Student: How does a minibinder grip a site where hydrophobic strand residues lie among both acidic and basic side chains? The target is a YbjN domain-containing protein from Myxococcota.

Target: MTMAADDDTKRAITLVEEAIGRLGIDAASAKLTGDADVASYVLRRGSARIVVAVHAPAAGREGSLRIAAPVVKIPAADAQRAALFQHVLELNARELVGAAFGLLGGDVVVVSERALRDLDASEVDAAIRSVGRLADSWDDALATRFSTQRSSDQRSE

Starting binder: SFLLLLLFFALLAFDNGASDDSMRSQIQSTRDYIERNADEFSEEEVREAREALEALERRLQRRLRRRRQ

A model of the two together, with the target as the first chain:
């Protein structure tokens, strides 16, 4: 039995809010929700958005820090979809450290996840910056190469 | 869309066993975010997000009913 799970959650929330402050963002303004079970934040990087969430342990699952940002919309054409999916899988194997491309909600996203145990401030800072940088570095190239739109683009009529 | 990413995070919290009160609060906070920011997203993205949120609300209601048996 361990009480460290709740302590790890409180510590992770503090670390995240301090990291958000170091980015020049008021953590209270960025907070979407926060309680003993879940704290989540929406961060802006220009028109792009990043979600940061701390999940307390539950149901035999460790607590986790999860950070995600959308990159490009999944194209409708089957050939473009297949080519895009193969390419991002190759990038996962070759280019990414501590993060991975994935598919969520009609978008290719970048996700970073890790356990809360032994989390420190530099790791939170690095994870937020890495997800943001990867999403920004690949959105134009993937959108152009696979004939789709950046997720950060505003709605167009 | 980003809104569906938010809904995924809420669903993840639900599947991870967040308490009933936590889920009510998270659903309300996510609804407020969608409505406050609706102009920044397409009508289709907002509609999809509202539908996903309603589905999550139904999942919570089913859990609440089971606990009262």
């Amino acid at each position: 039995m361990t009480m460290a799970a709740d302590d790890d959650t409180k510590r992770a929330i503090t670390l995240v809010e301090e990291a958000i402050g170091r980015l020049g963002i008021d953590a209270a303004s960025a907070k979407l929700t926060g309680d003993a079970d879940v704290a989540s934040y929406v961060l802006r990087r220009g028109s792009a958005r990043i979600v940061v969430a701390v999940h307390a342990p539950a149901a035999g699952r460790e607590g986790s820090l999860r950070i995600a940002a959308p990159v490009v919309k999944i194209p409708a054409a089957d050939a473009q979809r297949a080519a895009l999916f193969q390419h991002v899988l190759e990038l996962n194997a070759r280019e990414l450290v501590g993060a991975a491309f994935g598919l969520l909600g009609g978008d290719v996203v970048v996700v970073s996840e890790r356990a809360l145990r032994d989390l420190d401030a530099s790791e939170v800072d690095a994870a937020i910056r890495s997800v943001g940088r990867l999403a920004d570095s690949w959105d134009d190239a993937l959108a152009t190469r696979f004939s789709t739109q950046r997720s950060s683009d505003q709605r167009s009529e | 869309s980003f809104l569906l990413l938010l809904l995924f995070f809420a669903l993840l919290a639900f599947d991870n066993g967040a308490s009933d009160d936590s889920m009510r609060s998270q659903i309300q906070s996510t609804r407020d975010y969608i409505e406050r920011n609706a102009d920044e997203f397409s009508e289709e993205e907002v509609r999809e997000a509202r539908e996903a949120l309603e589905a999550l609300e139904r999942r919570l209601q089913r859990r609440l009913r089971r606990r009262r048996q």

Tutor: It has to cover the nonpolar surface while accommodating the surrounding charges. All structures and outcomes here are computed predictions, not measurements.

Student: What is your best estimate of binding with G17M, S22R, E40Y and E43W in the binder?

Tutor: Much weaker, by this estimate. The parent's S22 hydrogen-bonds to target D35, and its E40 forms salt bridges with target R44 and R49. The variant has no reliable pose, so its contacts cannot explain the loss.

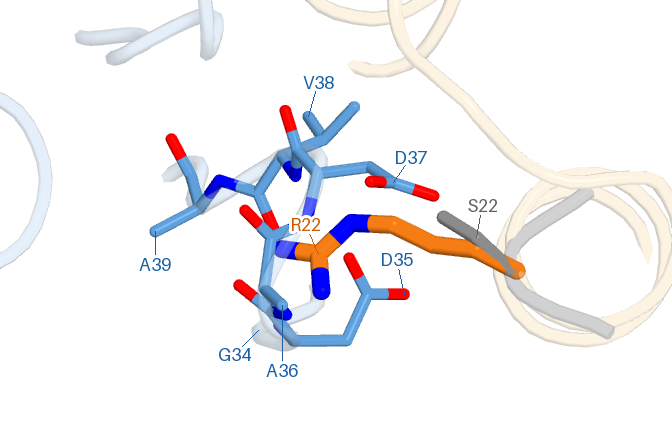
S22R overlaid on the parent's pose near target D35 and D37, with old side chains gray, new ones orange and target residues blue. In every panel, a dashed line is a polar contact in that particular model; some don't hold up in repeat predictions, and the text doesn't count them.

Student: How do L4M, F9Q and E40R affect the bound state?

Tutor: It is predicted to be destabilised. In the first helix, F9 covers target V51, A53, R66 and A68, whereas polar glutamine only grazes the strands. M4 loosens contact with target G105, and R40 faces the target's R44 and R49, probably turning attraction into repulsion.

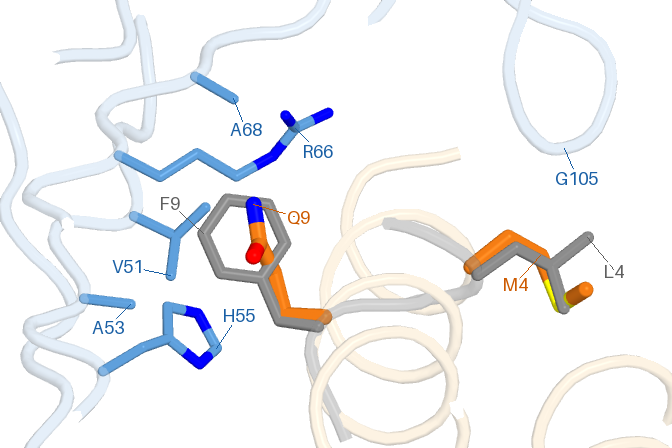
F9Q and L4M with target V51, A53, R66, A68 and G105.

Student: Do L12I, N16R and E45D compromise recognition?

Tutor: No, predicted recognition improves, and this becomes the parent sequence. I12 keeps target R66 and adds H55. N16 hydrogen-bonded to target R61; the longer arginine lies against H55 and R61 and bonds to the backbone of A56 and E62, perhaps outweighing the nearby like charge. D45 retains the salt bridge to target K73.

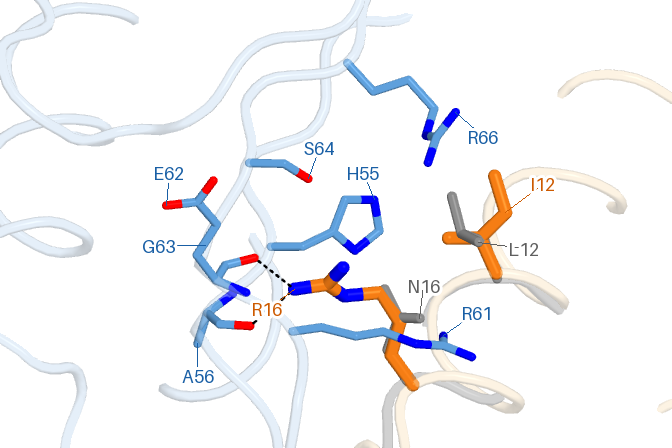
N16R and L12I beside target H55, A56, R61, E62 and R66.

Student: What do A13Q and S22R do to binding?

Tutor: They sharply weaken predicted binding. Q13 gains a hydrogen bond to target H55, and R22 trades serine's bond to target D35 for a salt bridge with D37. But binder R16 loses H55 and A56, so the longer side chains may disturb their neighbours.

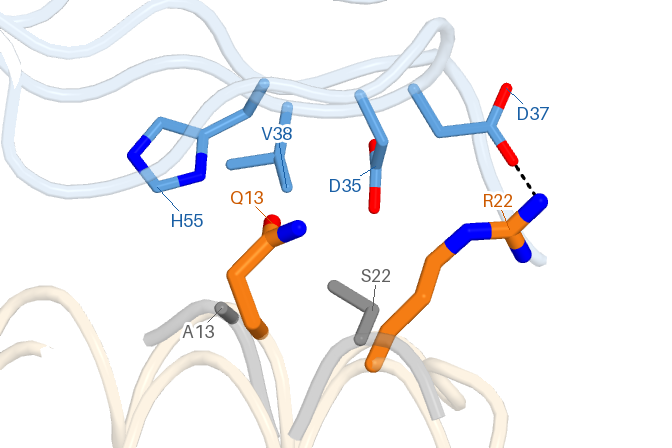
S22R and A13Q with target D35, D37, V38 and H55.

Student: Are S1D and A18R enhancing, neutral or detrimental for affinity?

Tutor: Strongly detrimental, as modelled. D1 loses serine's backbone bond to target G105 and puts an acid near D107. In the binder's loop, R18 abandons alanine's contact with target D37 for H55, A56 and A58. Several first-helix contacts also disappear.

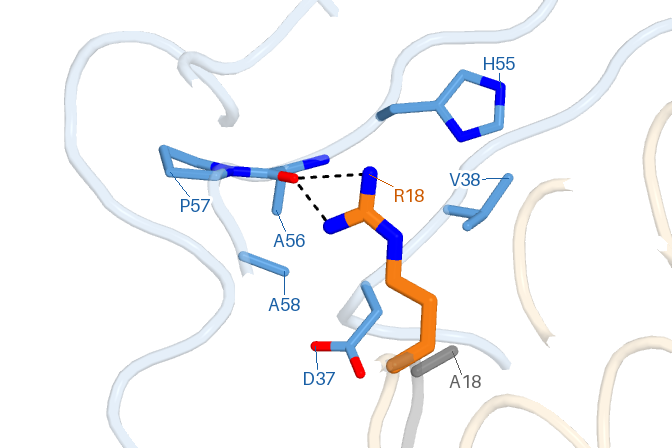
A18R near target D37, H55, A56 and A58.

Student: Would you estimate that F8A, F9M, S29A and D45E strengthen, weaken or preserve binding?

Tutor: They roughly preserve it, by this estimate, and the parent stays. A8 still touches target L104, and M9 keeps most of phenylalanine's partners, suggesting that a long nonpolar chain can serve. A29 drops a hydrogen bond to target L32, and E45 loses the K73 salt bridge.

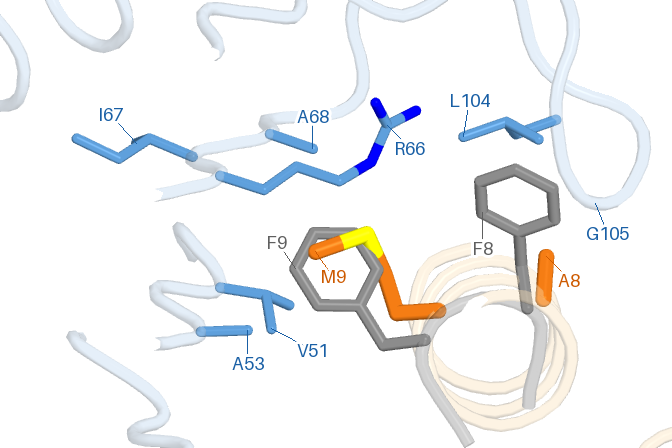
F9M and F8A against target V51, A53, R66, A68 and L104.

Student: How would you characterise the bound state with F2Y, L4F and L5R?

Tutor: Greatly destabilised in the prediction, with a shifted pose. F2 normally sits among target V42, R49, I50, V51 and P70; tyrosine keeps only R49 of these. F4 has no stable contact. R5 leaves leucine's hydrophobic patch for target D107 and K73, plausibly because burying a charge is costly.

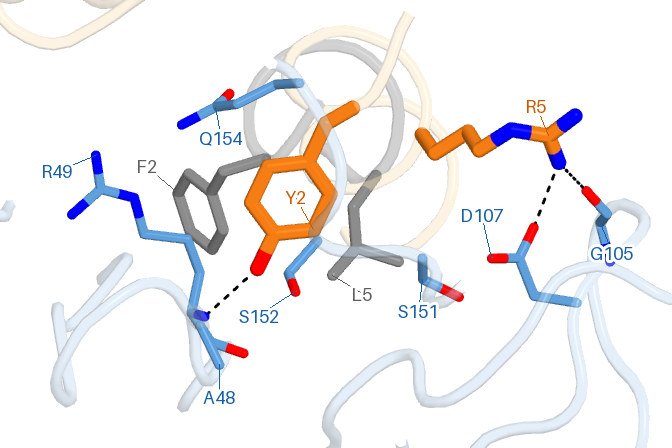
F2Y and L5R near target R49, D107, S151 and S152, with the old binder overlaid on the new pose.

Student: Does recognition suffer with F2I, Y33H and F41M?

Tutor: Yes, predicted recognition suffers badly. I2 loses target I50, H33 loses tyrosine's contact with V42 and hydrogen bond to R49, and M41 lets go of R49. Large aromatic rings may suit this region because they can cover both nonpolar residues and an arginine side chain.

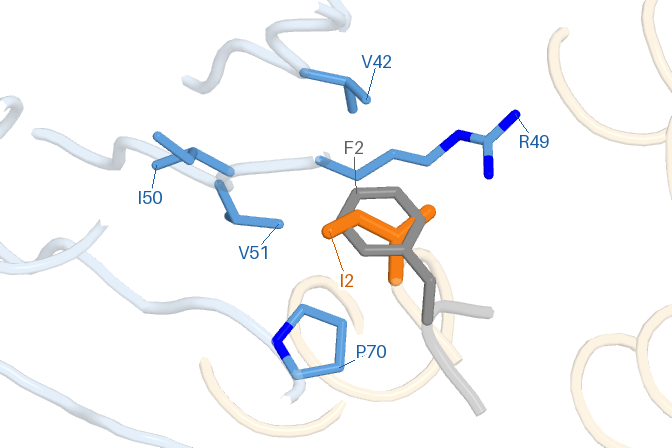
F2I among target V42, R49, I50, V51 and P70.

Student: What happens to binding with A13T and S25R?

Tutor: It is expected to strengthen, and both substitutions join the parent sequence. A13 and S25 hardly reached the target. T13 now rests on target V38 and hydrogen-bonds to H55, while R25, in the second helix, forms a salt bridge with D35. Unlike in the Q13 variant, binder R16 keeps its contacts, perhaps because threonine is compact.

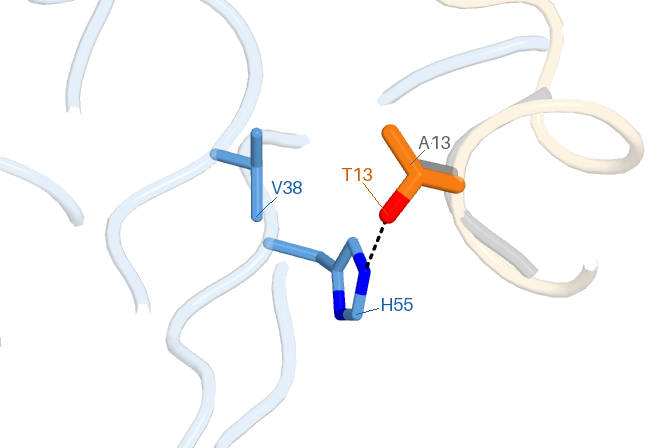
A13T beside target V38 and H55.

Student: How would you classify the effect of F2W, E40Q and F41T on affinity?

Tutor: Highly detrimental, by prediction. W2 loses target I50 and V51, so a bigger ring need not fit better. Q40 replaces two salt bridges with one hydrogen bond to target R44, and T41 no longer holds R49.

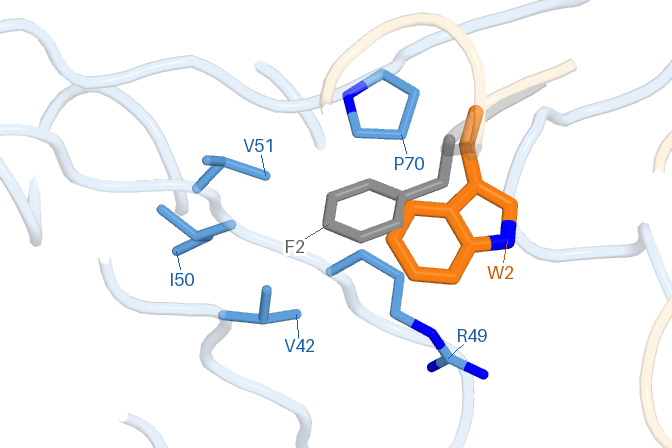
F2W with target V42, R49, I50, V51 and P70.

Student: What is your estimate for Q26L and D39G?

Tutor: Predicted binding is about the same, so neither is kept. L26 adds target L32 to glutamine's contact with T33. D39 had no lasting contact, and glycine only brushes target R155.

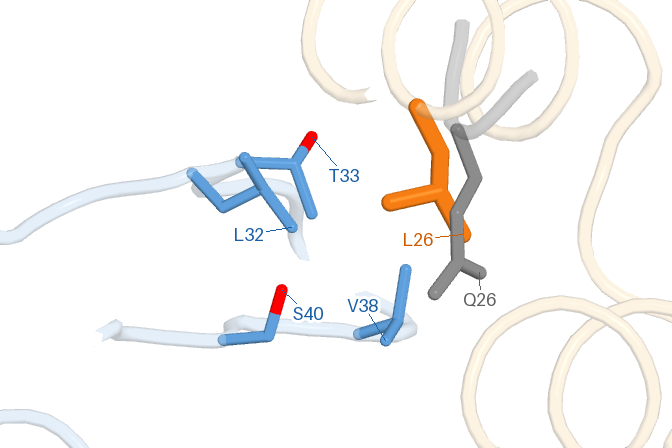
Q26L near target L32, T33, V38 and S40.

Student: What impact do S29A and D39G have on the bound state?

Tutor: The modelled state is essentially as stable, and the parent stands. G39 again skims target R155. A29 rests on target L32 without serine's backbone hydrogen bond, which therefore looks dispensable.

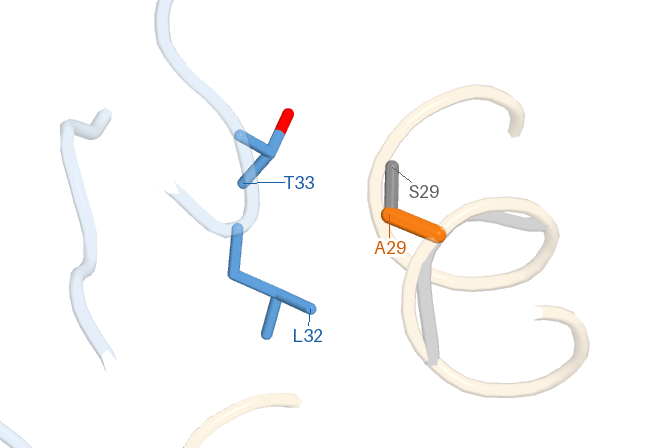
S29A beside target L32 and T33.

Student: Do L4G, F8A, Q26L and S29A compromise recognition?

Tutor: No, it improves in the prediction, and all four enter the parent sequence. G4 largely releases target G105, while A8, L26 and A29 keep L104, T33 and L32 respectively. Elsewhere, binder L5 gains target P70, S22 bonds to D37, and D39's backbone bonds to R155. Trimming bulk may let the helices settle, but no single substitution can be credited.

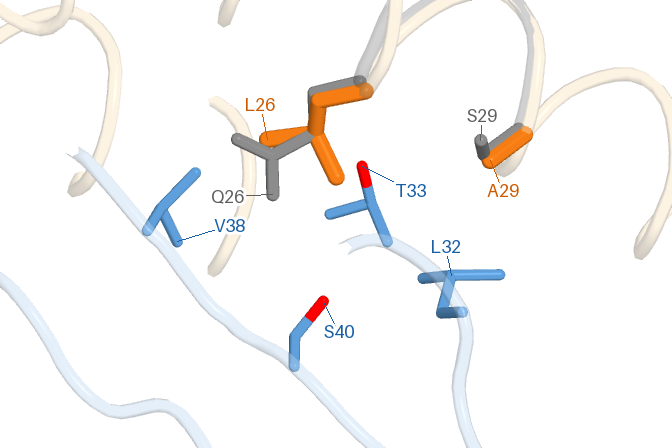
Q26L and S29A with target L32, T33, V38 and S40.

Student: What do F2M, L5F and L6A do to binding?

Tutor: They greatly weaken computed binding. F5 keeps all of leucine's partners, but M2 loses target I50, V51 and P70, and A6 loses L32. Poorer hydrophobic coverage is a likely cause.

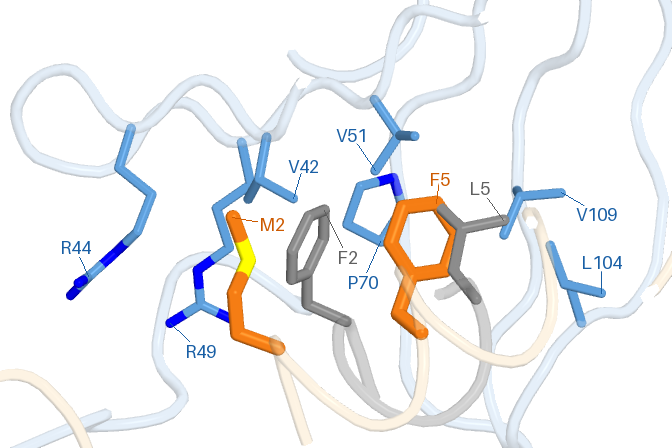
L5F and F2M near target V42, R49, V51, P70 and L104.

Student: Where would you class S1M, F9L, N37Q and S42T for affinity?

Tutor: Detrimental, as predicted. M1 gains packing around target K73 and D107 but loses the backbone bond to D107. L9 retains only V51 of phenylalanine's partners, perhaps lacking the reach of phenylalanine or methionine. Q37 and T42 remain marginal contacts.

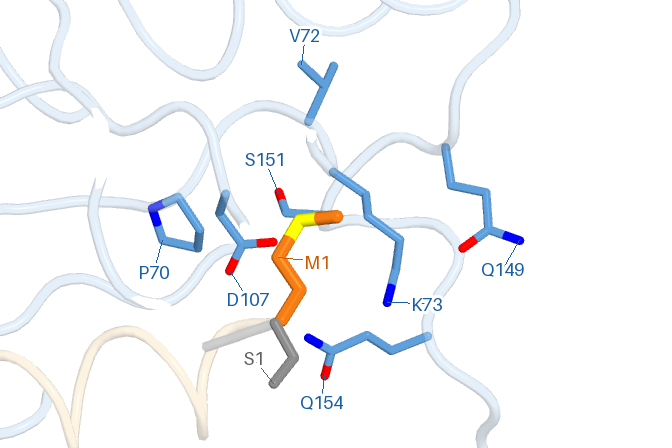
S1M near target K73, D107 and S151.

Student: Would you expect L6F, N37E and F41R to strengthen, weaken or preserve binding?

Tutor: Weaken it greatly, by this estimate. F6 adds target V42 and V51, and E37 gains salt bridges with R44 and R49. However, R41 replaces phenylalanine's packing on target R49 with a like charge, and the backbone bonds to R155 vanish, possibly outweighing those gains.

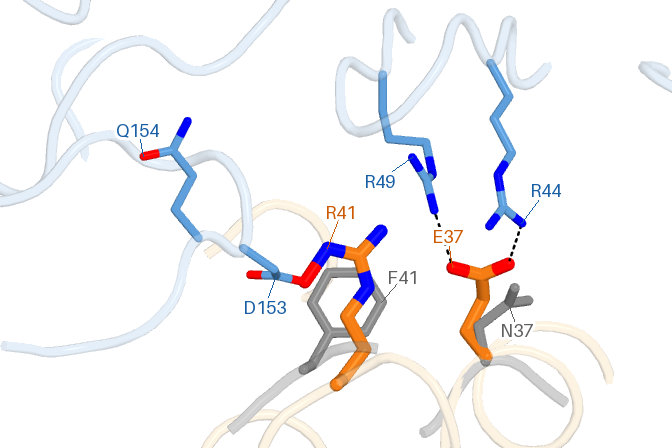
F41R and N37E beside target R44 and R49.

Student: Which design is best overall?

Tutor: The one carrying L4G, F8A, L12I, A13T, N16R, S25R, Q26L, S29A and E45D. It has a confidently modelled interface and far better predicted binding than the start.

Final binder: SFLGLLLAFALITFDRGASDDSMRRLIQATRDYIERNADEFSEEDVREAREALEALERRLQRRLRRRRQ

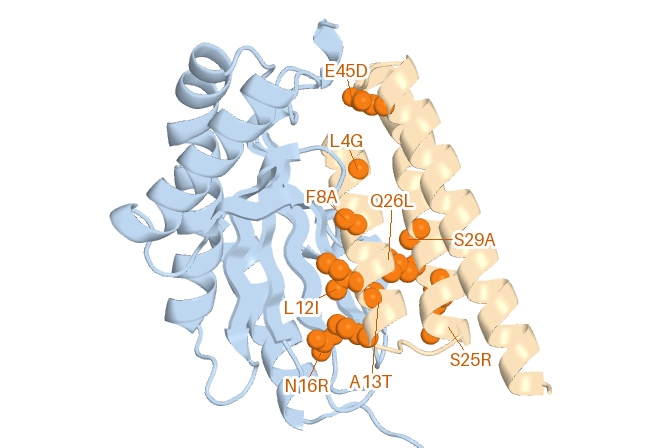
The final complex, with the target pale blue, the binder pale orange and substituted side chains as orange spheres.

Student: So what does this target want from a binder?

Tutor: The predictions favor a hydrophobic core of binder F2, L5 and F9 over the target strands around V51, with methionine apparently tolerable at 9. Beside target R44 and R49, they favor aromatic Y33 and F41 and acidic E40. Around target H55, they favor I12, compact T13 and a long hydrogen-bond donor, R16; near D35 and D37, small S22 and basic R25. Positions 4, 8 and 29 can be small.

The predictions argue against replacing F2 or F41, putting charged or polar side chains in the core, facing target R49 with arginine, or placing arginine at 18 or 22. Because substitutions came in groups, each preference remains an inference.